# Side-chain changes in a minibinder for an Actinomadura TIR domain protein

The target is a Toll/interleukin-1 receptor (TIR) domain-containing protein from Actinomadura.

Target sequence: MGVRQEVNGNGHLFFVSYSHSPTGGSWSYDADQNVRDFFELLSYNLSQLVPRTVGAEDPGFMDGLLNPGGEWTNELLQAIGTCQVFVALINPPYVTSEWCGMEWYAFARRQVRLQSGEDTANRTAFMPVIWAPWQRTEELPKAIRDVQRFNPDNLPQDILGHYRHDGLLGLYQTGRRDAYGAVVWRLAQKIALFLDSHVVEPRVLKREDLRDAFQEAP

Starting binder sequence: RYDQFSDAEIRAMIQALLRFFGDRGEIAYRQFAAGERSADLLWYLYRRYRRNPEFRAEVDRLIAEAR

This is the structural model for those sequences.
């Protein structure tokens, strides 16, 4: 009798939290295409690493539909409240985003358990990724500082150095596609390993319960 | 990247989204009705179509009914 991995696994395996680029036509880029490419690659990698039943949800969730009215949807609240891993793309706009702070807050309310049934620290289900470096004059919010950032294993030191210095976006923008792919593969492996040993209990909050986790109390 | 979808196909996707996720469907409808064909909107619809069998079946049904 095999162990089923779908106790909480019919929903998304991961949620991607990122700071949306400003709307309007002033940029010649689709600035969020790099985030969509990351999401699709991570989703694909996880589909290869984690067995899922027929009819399972998309491995990932990303709120890619721009909402200029700032409306929180039931779909978004459900995704944060039922996913297993929170992947945060950390860059300077992220750490000052009230929206991202509210997404972080909602996930931080989730209880993490070992598959054995024992409670464990909520922070182990966060995967903060260095997306782009930020200036030394900026300080990370306490909520982010208290969580270990994703640090890939078993990669050459030059790849690790470039990831830490430039972030994943920097690898992509500087044409280091093999390094980018290697780091995203290691992220998928770390998520898959977490899923083997942990379950994050569902807890869907209401919009009115959310706070900005990046605001420190006096 | 996503410009291969006709307006009829986008409408079917939005109609299916309204059925399954009403508040998200309303957001998508407002953008589409305003003439927006942003990469964000099209990617979101396409991702759901590719990844959600029930959504895909409903979209395909709606397209077939429009013929």
């Amino acid at each position: 009798m095999g162990v089923r991995q779908e106790v909480n696994g019919n929903g998304h395996l991961f949620f991607v939290s990122y700071s949306h680029s400003p709307t309007g036509g002033s940029w010649s880029y689709d600035a969020d295409q790099n985030v969509r490419d990351f999401f699709e690659l991570l989703s694909y990698n996880l589909s290869q690493l984690v067995p899922r039943t027929v009819g399972a949800e998309d491995p990932g969730f990303m709120d890619g539909l721009l909402n200029p009215g700032g409306e929180w949807t039931n779909e978004l609240l459900q995704a944060i409240g039922t996913c297993q891993v929170f992947v945060a793309l950390i860059n300077p706009p992220y750490v000052t985003s009230e929206w991202c702070g509210m997404e972080w807050y909602a996930f931080a309310r989730r209880q993490v358990r070992l598959q054995s049934g024992e409670d464990t620290a909520n922070r182990t289900a966060f995967m903060p990724v260095i997306w782009a470096p930020w200036q030394r004059t900026e300080e990370l919010p306490k909520a982010i500082r208290d969580v270990q950032r994703f640090n890939p294993d078993n990669l050459p030191q030059d790849i690790l150095g470039h990831y830490r210095h430039d972030g994943l976006l920097g690898l992509y923008q500087t044409g280091r596609r093999d390094a980018y792919g290697a780091v995203v593969w290691r992220l998928a492996q770390k998520i898959a390993l977490f899923l083997d040993s942990h379950v994050v209990e569902p807890r869907v909050l209401k919009r009115e319960d959310l706070r900005d986790a990046f605001q420190e109390a006096p | 990247r996503y410009d291969q979808f006709s307006d009829a196909e986008i409408r079917a996707m939005i109609q299916a989204l309204l059925r399954f996720f009403g508040d998200r469907g309303e957001i998508a409808y407002r953008q589409f009705a305003a003439g927006e064909r942003s990469a964000d909107l099209l990617w979101y619809l396409y991702r759901r179509y590719r990844r959600n069998p029930e959504f895909r079946a409903e979209v395909d049904r709606l397209i077939a009914e429009a013929r």

Every structure and binding effect described here is computed, and none has been measured.

## Design 1: Asp40Tyr

What happens when Asp40, in the binder's third helix, becomes tyrosine?

Prediction: Asp40Tyr is expected to bind about as well as the starting design, which remains the current lead. The aspartate forms a salt bridge with target Arg36 but sits near the like-charged Asp32. Tyrosine instead lies against target Met62, Asp63 and Gly64, hydrogen bonding to the backbone of Met62 and Gly64. Elsewhere, packing on target Leu65 and Thr73 is reduced, so gains and losses may cancel.

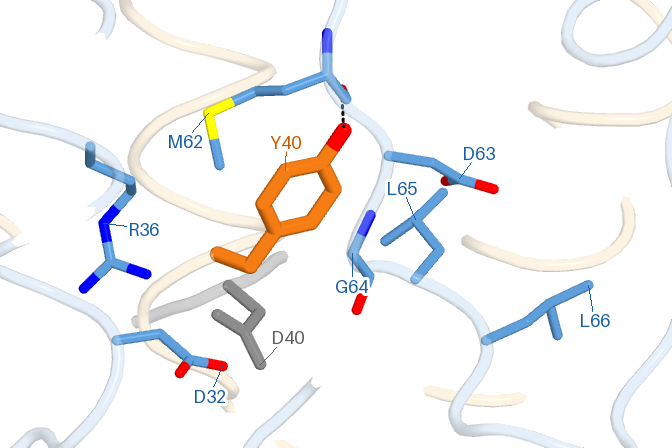
Asp40Tyr near target Asp32, Arg36, Met62 and Gly64, with the old side chain gray, the new one orange and target residues blue. Here and below, any dashes link polar atoms that lie close in one sampled model; the text goes by what most predictions agree on, which may be fewer bonds.

## Design 2: Tyr44Arg

How does arginine compare with tyrosine at position 44, one turn along?

Prediction: Tyr44Arg is predicted to bind worse than the current lead. Tyrosine rests on target Leu65 and hydrogen bonds to Glu75. Arginine keeps only the Leu65 contact, although binder Arg47 gains a salt bridge to target Glu40. The rigid ring probably positions its polar tip better than a flexible chain can.

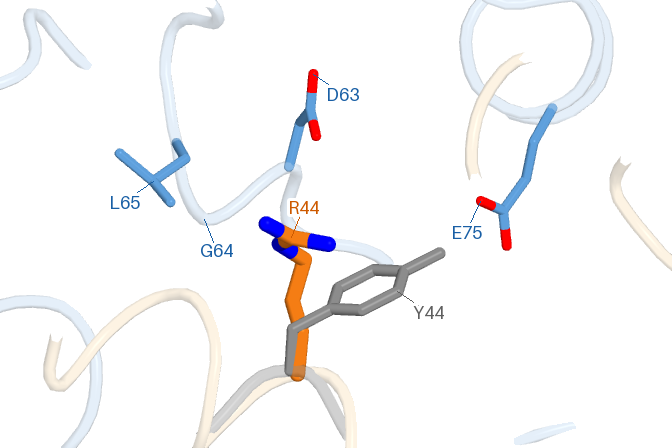
Tyr44Arg beside target Leu65 and Glu75.

## Design 3: Arg48His

What does histidine do in place of the third helix's Arg48?

Prediction: With Arg48His, the design is expected to be a weaker binder. Arginine forms a salt bridge with target Glu75, which the shorter, mostly neutral histidine hardly reaches. Binder Arg47 again pairs with target Glu40, apparently without making up the loss.

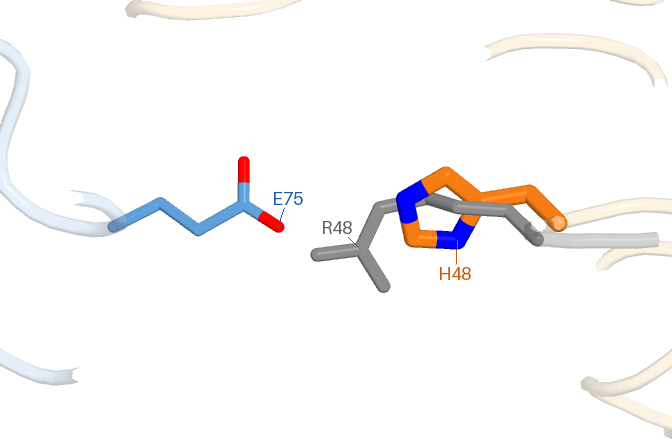
Arg48His beside target Glu75.

## Design 4: Tyr46Asp

What if Tyr46, in the same helix, becomes aspartate?

Prediction: Tyr46Asp is predicted to bind better and becomes the current lead. Neither side chain has a lasting contact with the target, so the effect is presumably indirect. Binder Arg47 gains the salt bridge to target Glu40, but that also appears in the two preceding designs, so the contacts do not fully explain the gain.

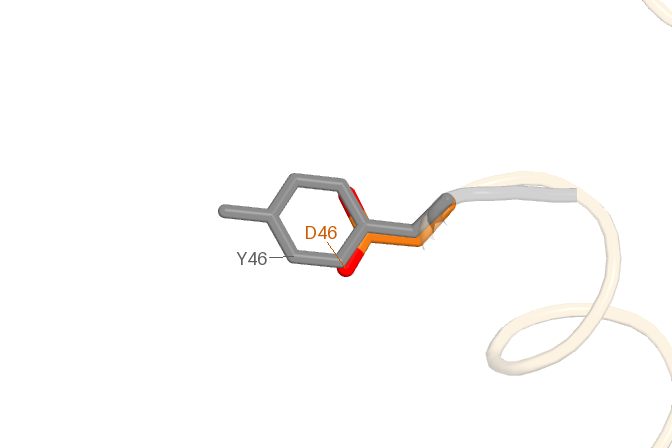
Tyr46Asp, with no target residue near enough to be drawn.

## Design 5: Arg51Glu

With Asp46 in place, what follows from reversing the charge at position 51?

Prediction: Arg51Glu is expected to make a weaker binder than the current lead. Arginine lies against target Asp58, whereas glutamate only grazes it, plausibly because the two acids repel. Binder Arg24 also trades its hydrogen bond to target Thr73 for packing on Glu75.

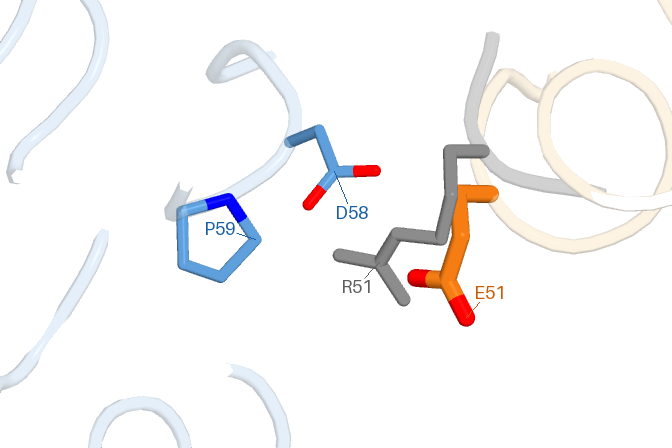
Arg51Glu beside target Asp58 and Pro59.

## Design 6: Arg47Leu

How does leucine fare at position 47 of the third helix?

Prediction: The Arg47Leu design is predicted to bind worse. Arginine uses its whole length here, packing against target Phe39, hydrogen bonding to Ser43 and forming salt bridges with Glu40 and Asp58. Leucine offers no polar group and scarcely meets Phe39. Binder Arg48 switches from target Glu75 to Asp58, and binder Tyr44 loses its hydrogen bond to Glu75.

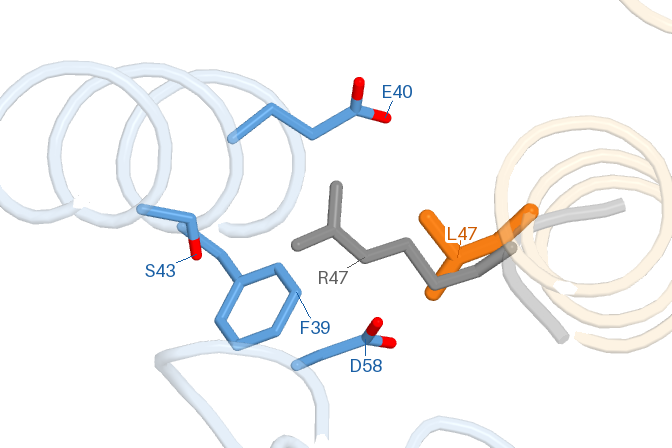
Arg47Leu among target Phe39, Glu40, Ser43 and Asp58.

## Design 7: Arg50Phe

What does an aromatic ring do in place of Arg50, a turn further on?

Prediction: Arg50Phe is expected to be a much weaker binder. In the current lead, Arg50 forms a salt bridge with target Glu40. Phenylalanine cannot pair with that charge and finds no steady partner, while binder Arg51 loses its contact with target Asp58.

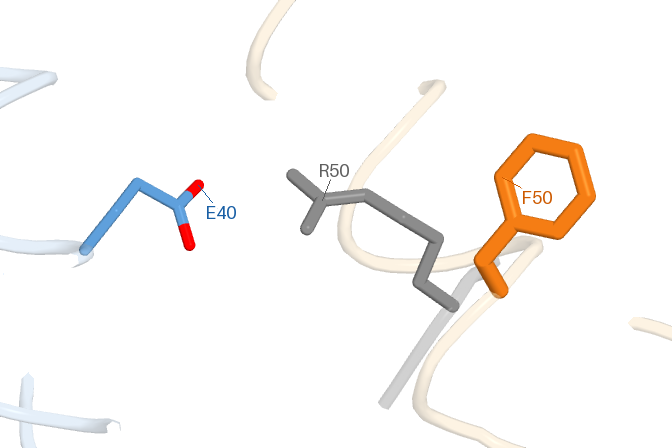
Arg50Phe near target Glu40.

## Design 8: Arg48His

How does histidine at position 48 fare now that the binder carries Asp46?

Prediction: This time Arg48His is predicted to bind far worse than the current lead. The salt bridge to target Glu75 disappears again, and a new one between binder Arg51 and target Asp58 does not appear to compensate. The contacts leave unexplained why the penalty is larger here.

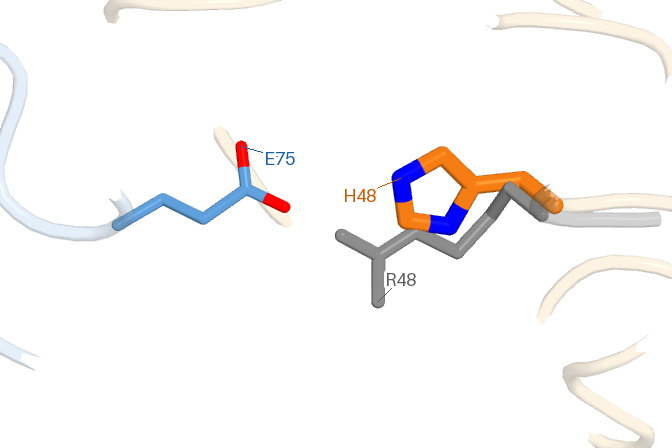
Arg48His near target Glu75.

## Design 9: Ala39Met

What comes of a longer side chain at position 39, where the third helix begins?

Prediction: Ala39Met leaves predicted binding essentially unchanged and is not kept. Alanine just brushes target Asp30 and Arg36, while methionine settles against Asp30, a charged partner that probably offers it little. Binder Tyr44 gains packing on target Glu75, but binder Tyr2 loses a hydrogen bond to target Gln33.

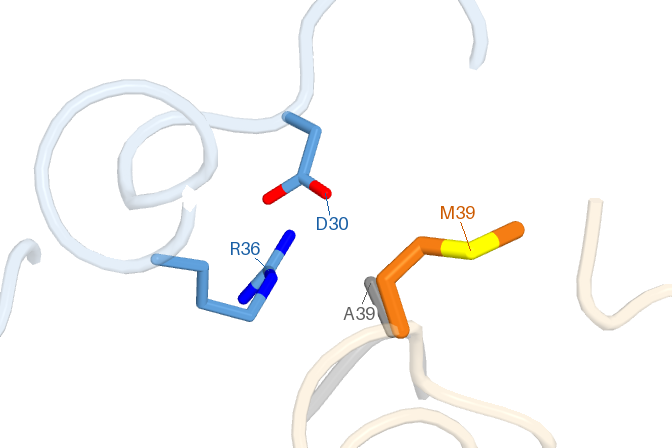
Ala39Met beside target Asp30 and Arg36.

## Design 10: Arg50Leu

What about leucine at position 50?

Prediction: Arg50Leu is predicted to bind much worse. Leucine makes no lasting target contact, and target Glu40 loses its salt bridges to binder positions 50 and 47, though binder Arg1 picks it up. Leucine suits helices well, so the missing charge is a likelier cause than a disturbed fold.

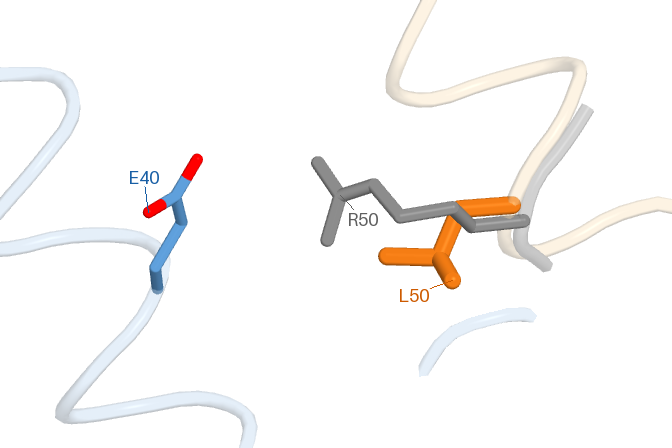
Arg50Leu near target Glu40.

## Design 11: Arg50Glu

And what if position 50 carries glutamate?

Prediction: A far weaker binder is expected from Arg50Glu. The acid makes no steady target contact in place of the salt bridge to target Glu40, and binder Arg47 also lets go of Glu40. Aromatic, aliphatic and acidic replacements all cost heavily, suggesting that arginine's positive charge and reach are what matter.

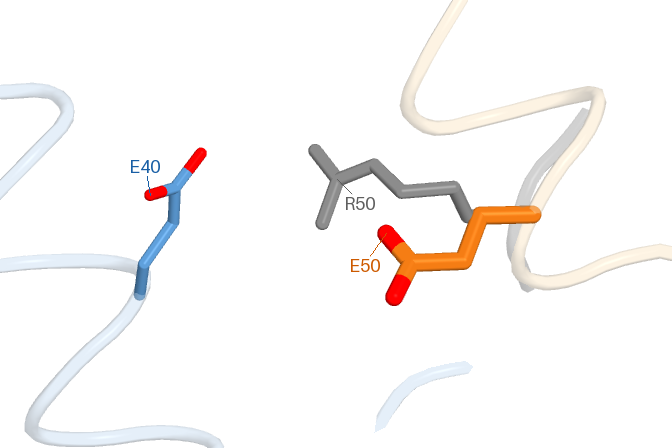
Arg50Glu near target Glu40.

## Design 12: Arg24Leu

Turning to the binder's second helix, what happens when Arg24 becomes leucine?

Prediction: Arg24Leu is expected to bind about as well as the current lead and is not kept. Arginine forms salt bridges with target Asp63 and Glu75 and hydrogen bonds to Thr73. Leucine simply packs against Thr73 and Glu75. Target Glu75 gains a backbone hydrogen bond from binder Gly22 but loses its bonds to binder Tyr44 and Arg48. Arg24's salt bridges thus seem dispensable.

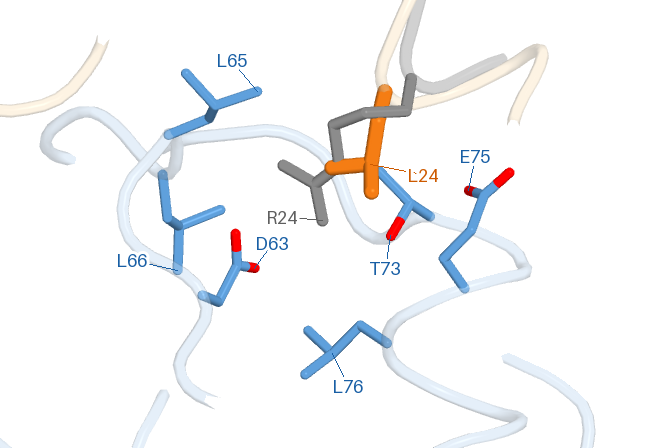
Arg24Leu among target Asp63, Leu65, Thr73 and Glu75.

## Design 13: Arg24Ser

How does serine compare with arginine at that position?

Prediction: Arg24Ser is expected to be a stronger binder and becomes the current lead. Serine replaces arginine's contacts with a hydrogen bond to target Glu75, and binder Tyr2 loses its bond to target Gln33. Unlike leucine, serine leaves Glu75 bonded to binder Tyr44 and Arg48. A small hydrogen-bond donor may fit this busy spot best.

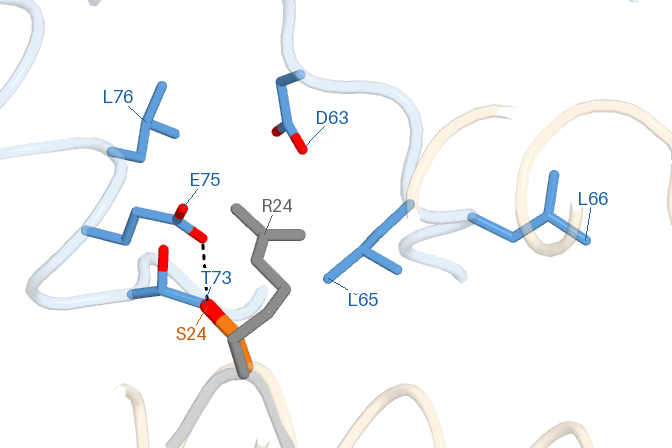
Arg24Ser among target Asp63, Leu65, Thr73 and Glu75.

## Design 14: Arg48Lys

With Ser24 and Asp46 in place, what does lysine do at position 48?

Prediction: The Arg48Lys design is predicted to bind better and takes over as the current lead. Lysine keeps the salt bridge to target Glu75 that histidine loses, supporting the need for a long, positive side chain. The contacts do not show why it outperforms arginine.

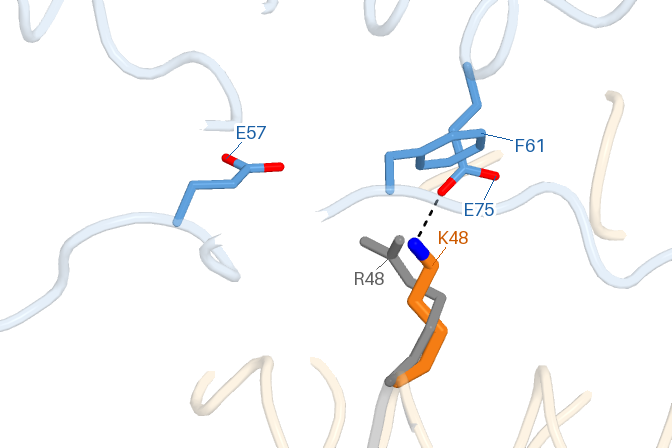
Arg48Lys near target Glu57, Phe61 and Glu75.

## Design 15: Ser24Asp

What if the new Ser24 becomes aspartate?

Prediction: Ser24Asp is predicted to bind worse than the current lead. Aspartate touches target Leu65 and hydrogen bonds to Glu75 through its backbone, but sets its negative charge beside that glutamate. Glu75 gains backbone bonds from binder Gly22 and Asp23 while parting from binder Tyr44 and Lys48. Leucine causes a similar rearrangement and only matches arginine, so aspartate may both forfeit serine's advantage and add repulsion.

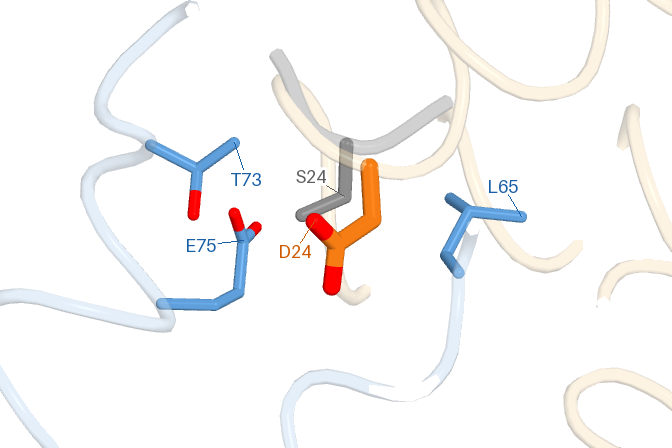
Ser24Asp beside target Leu65, Thr73 and Glu75.

## Design 16: Phe21Tyr

What does adding a hydroxyl to Phe21, in the loop before the second helix, do?

Prediction: Phe21Tyr makes no appreciable difference to predicted binding, and the current lead stands. Either ring rests against target Glu75, and the hydroxyl finds no bonding partner on the target. Binder Arg1 gains contacts with target Gln33 and Asp37, without evident benefit.

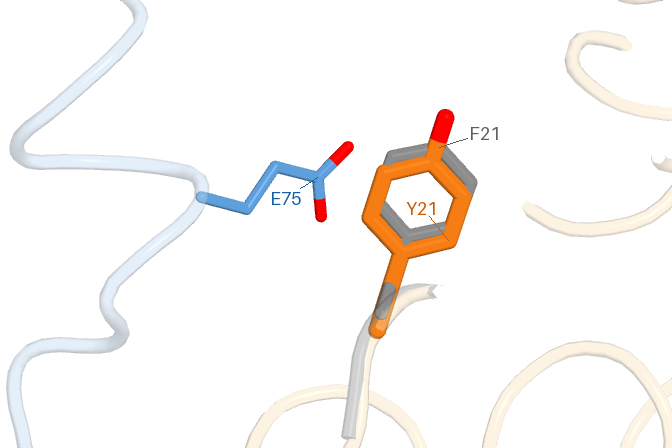
Phe21Tyr beside target Glu75.

## Design 17: Phe21Leu

How does leucine fare in the same loop position?

Prediction: Phe21Leu is expected to bind about equally well, so phenylalanine stays. Leucine also lies against target Glu75, and binder Arg1 gains packing on target Gln33. The position seems to accept nonpolar bulk whether or not it is aromatic.

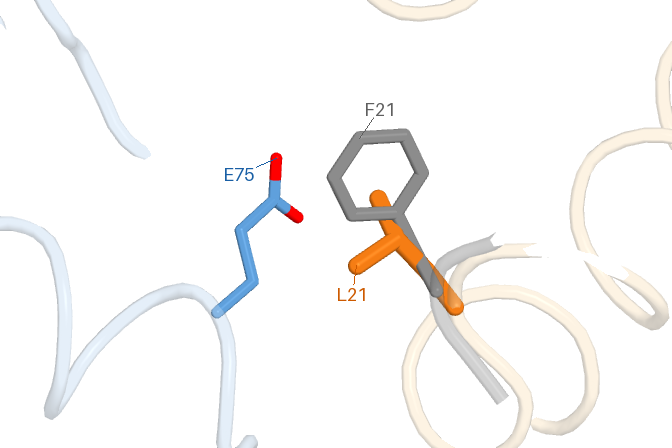
Phe21Leu beside target Glu75.

## Design 18: Ser38Phe

What happens when Ser38, just before the third helix, becomes phenylalanine?

Prediction: Ser38Phe is expected to be a weaker binder and is not kept. Neither residue holds a steady contact with the target, so the contacts give no explanation. Serine often caps the start of a helix, and losing such a cap is one possible cause.

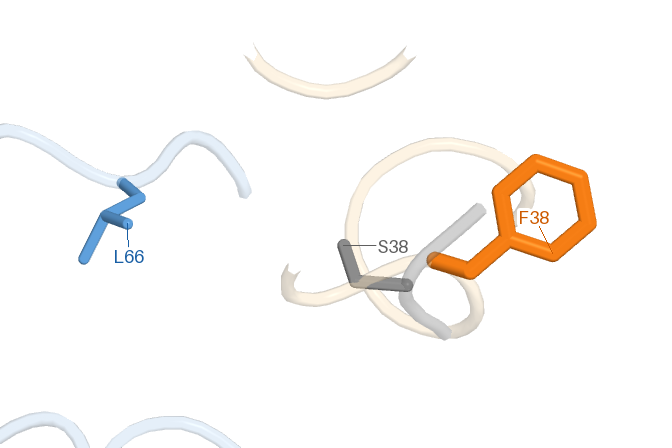
Ser38Phe near target Leu66.

## The resulting binder

The best design overall is design 14, which carries Arg24Ser, Tyr46Asp and Arg48Lys. It is predicted to bind far better than the starting design, and its interface is modelled with confidence.

Final binder sequence: RYDQFSDAEIRAMIQALLRFFGDSGEIAYRQFAAGERSADLLWYLDRKYRRNPEFRAEVDRLIAEAR

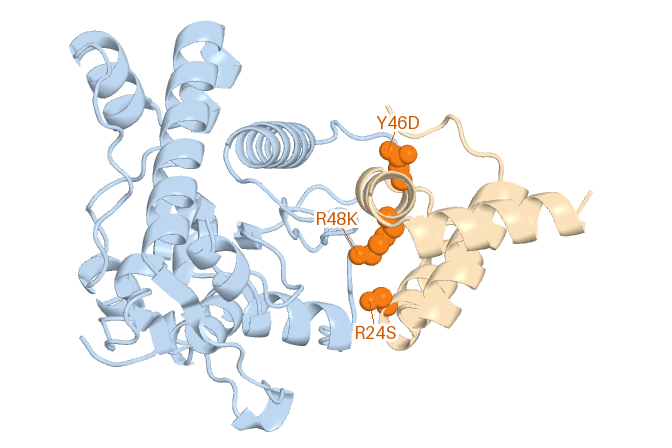
The final complex, with the target pale blue, the binder pale orange and the side chains that differ from the start as orange spheres.

## What does this target want from a binder?

The predictions favor positive charges along the binder's third helix, facing the target's acidic residues. They favor arginine at 50 for target Glu40, at 47 for Glu40, Ser43 and Asp58, and at 51 beside Asp58. Around target Glu75, they favor lysine at 48, tyrosine at 44 and a small serine at 24, with phenylalanine, tyrosine or leucine at 21. Away from direct contact, they prefer aspartate to tyrosine at 46 and serine to phenylalanine at 38.

Binder Trp43 lies against target Arg36, Phe39, Met62 and Gly64, binder Ile27 against target Leu65, and binder Arg30 pairs with target Glu71. These positions are never varied, so their preferences are untested.

The predictions argue against removing the positive charge at 47, 48 or 50, placing acids at 24 or 51, and replacing Tyr44 with arginine. Larger side chains at 39 and 40 add packing but bring no predicted gain.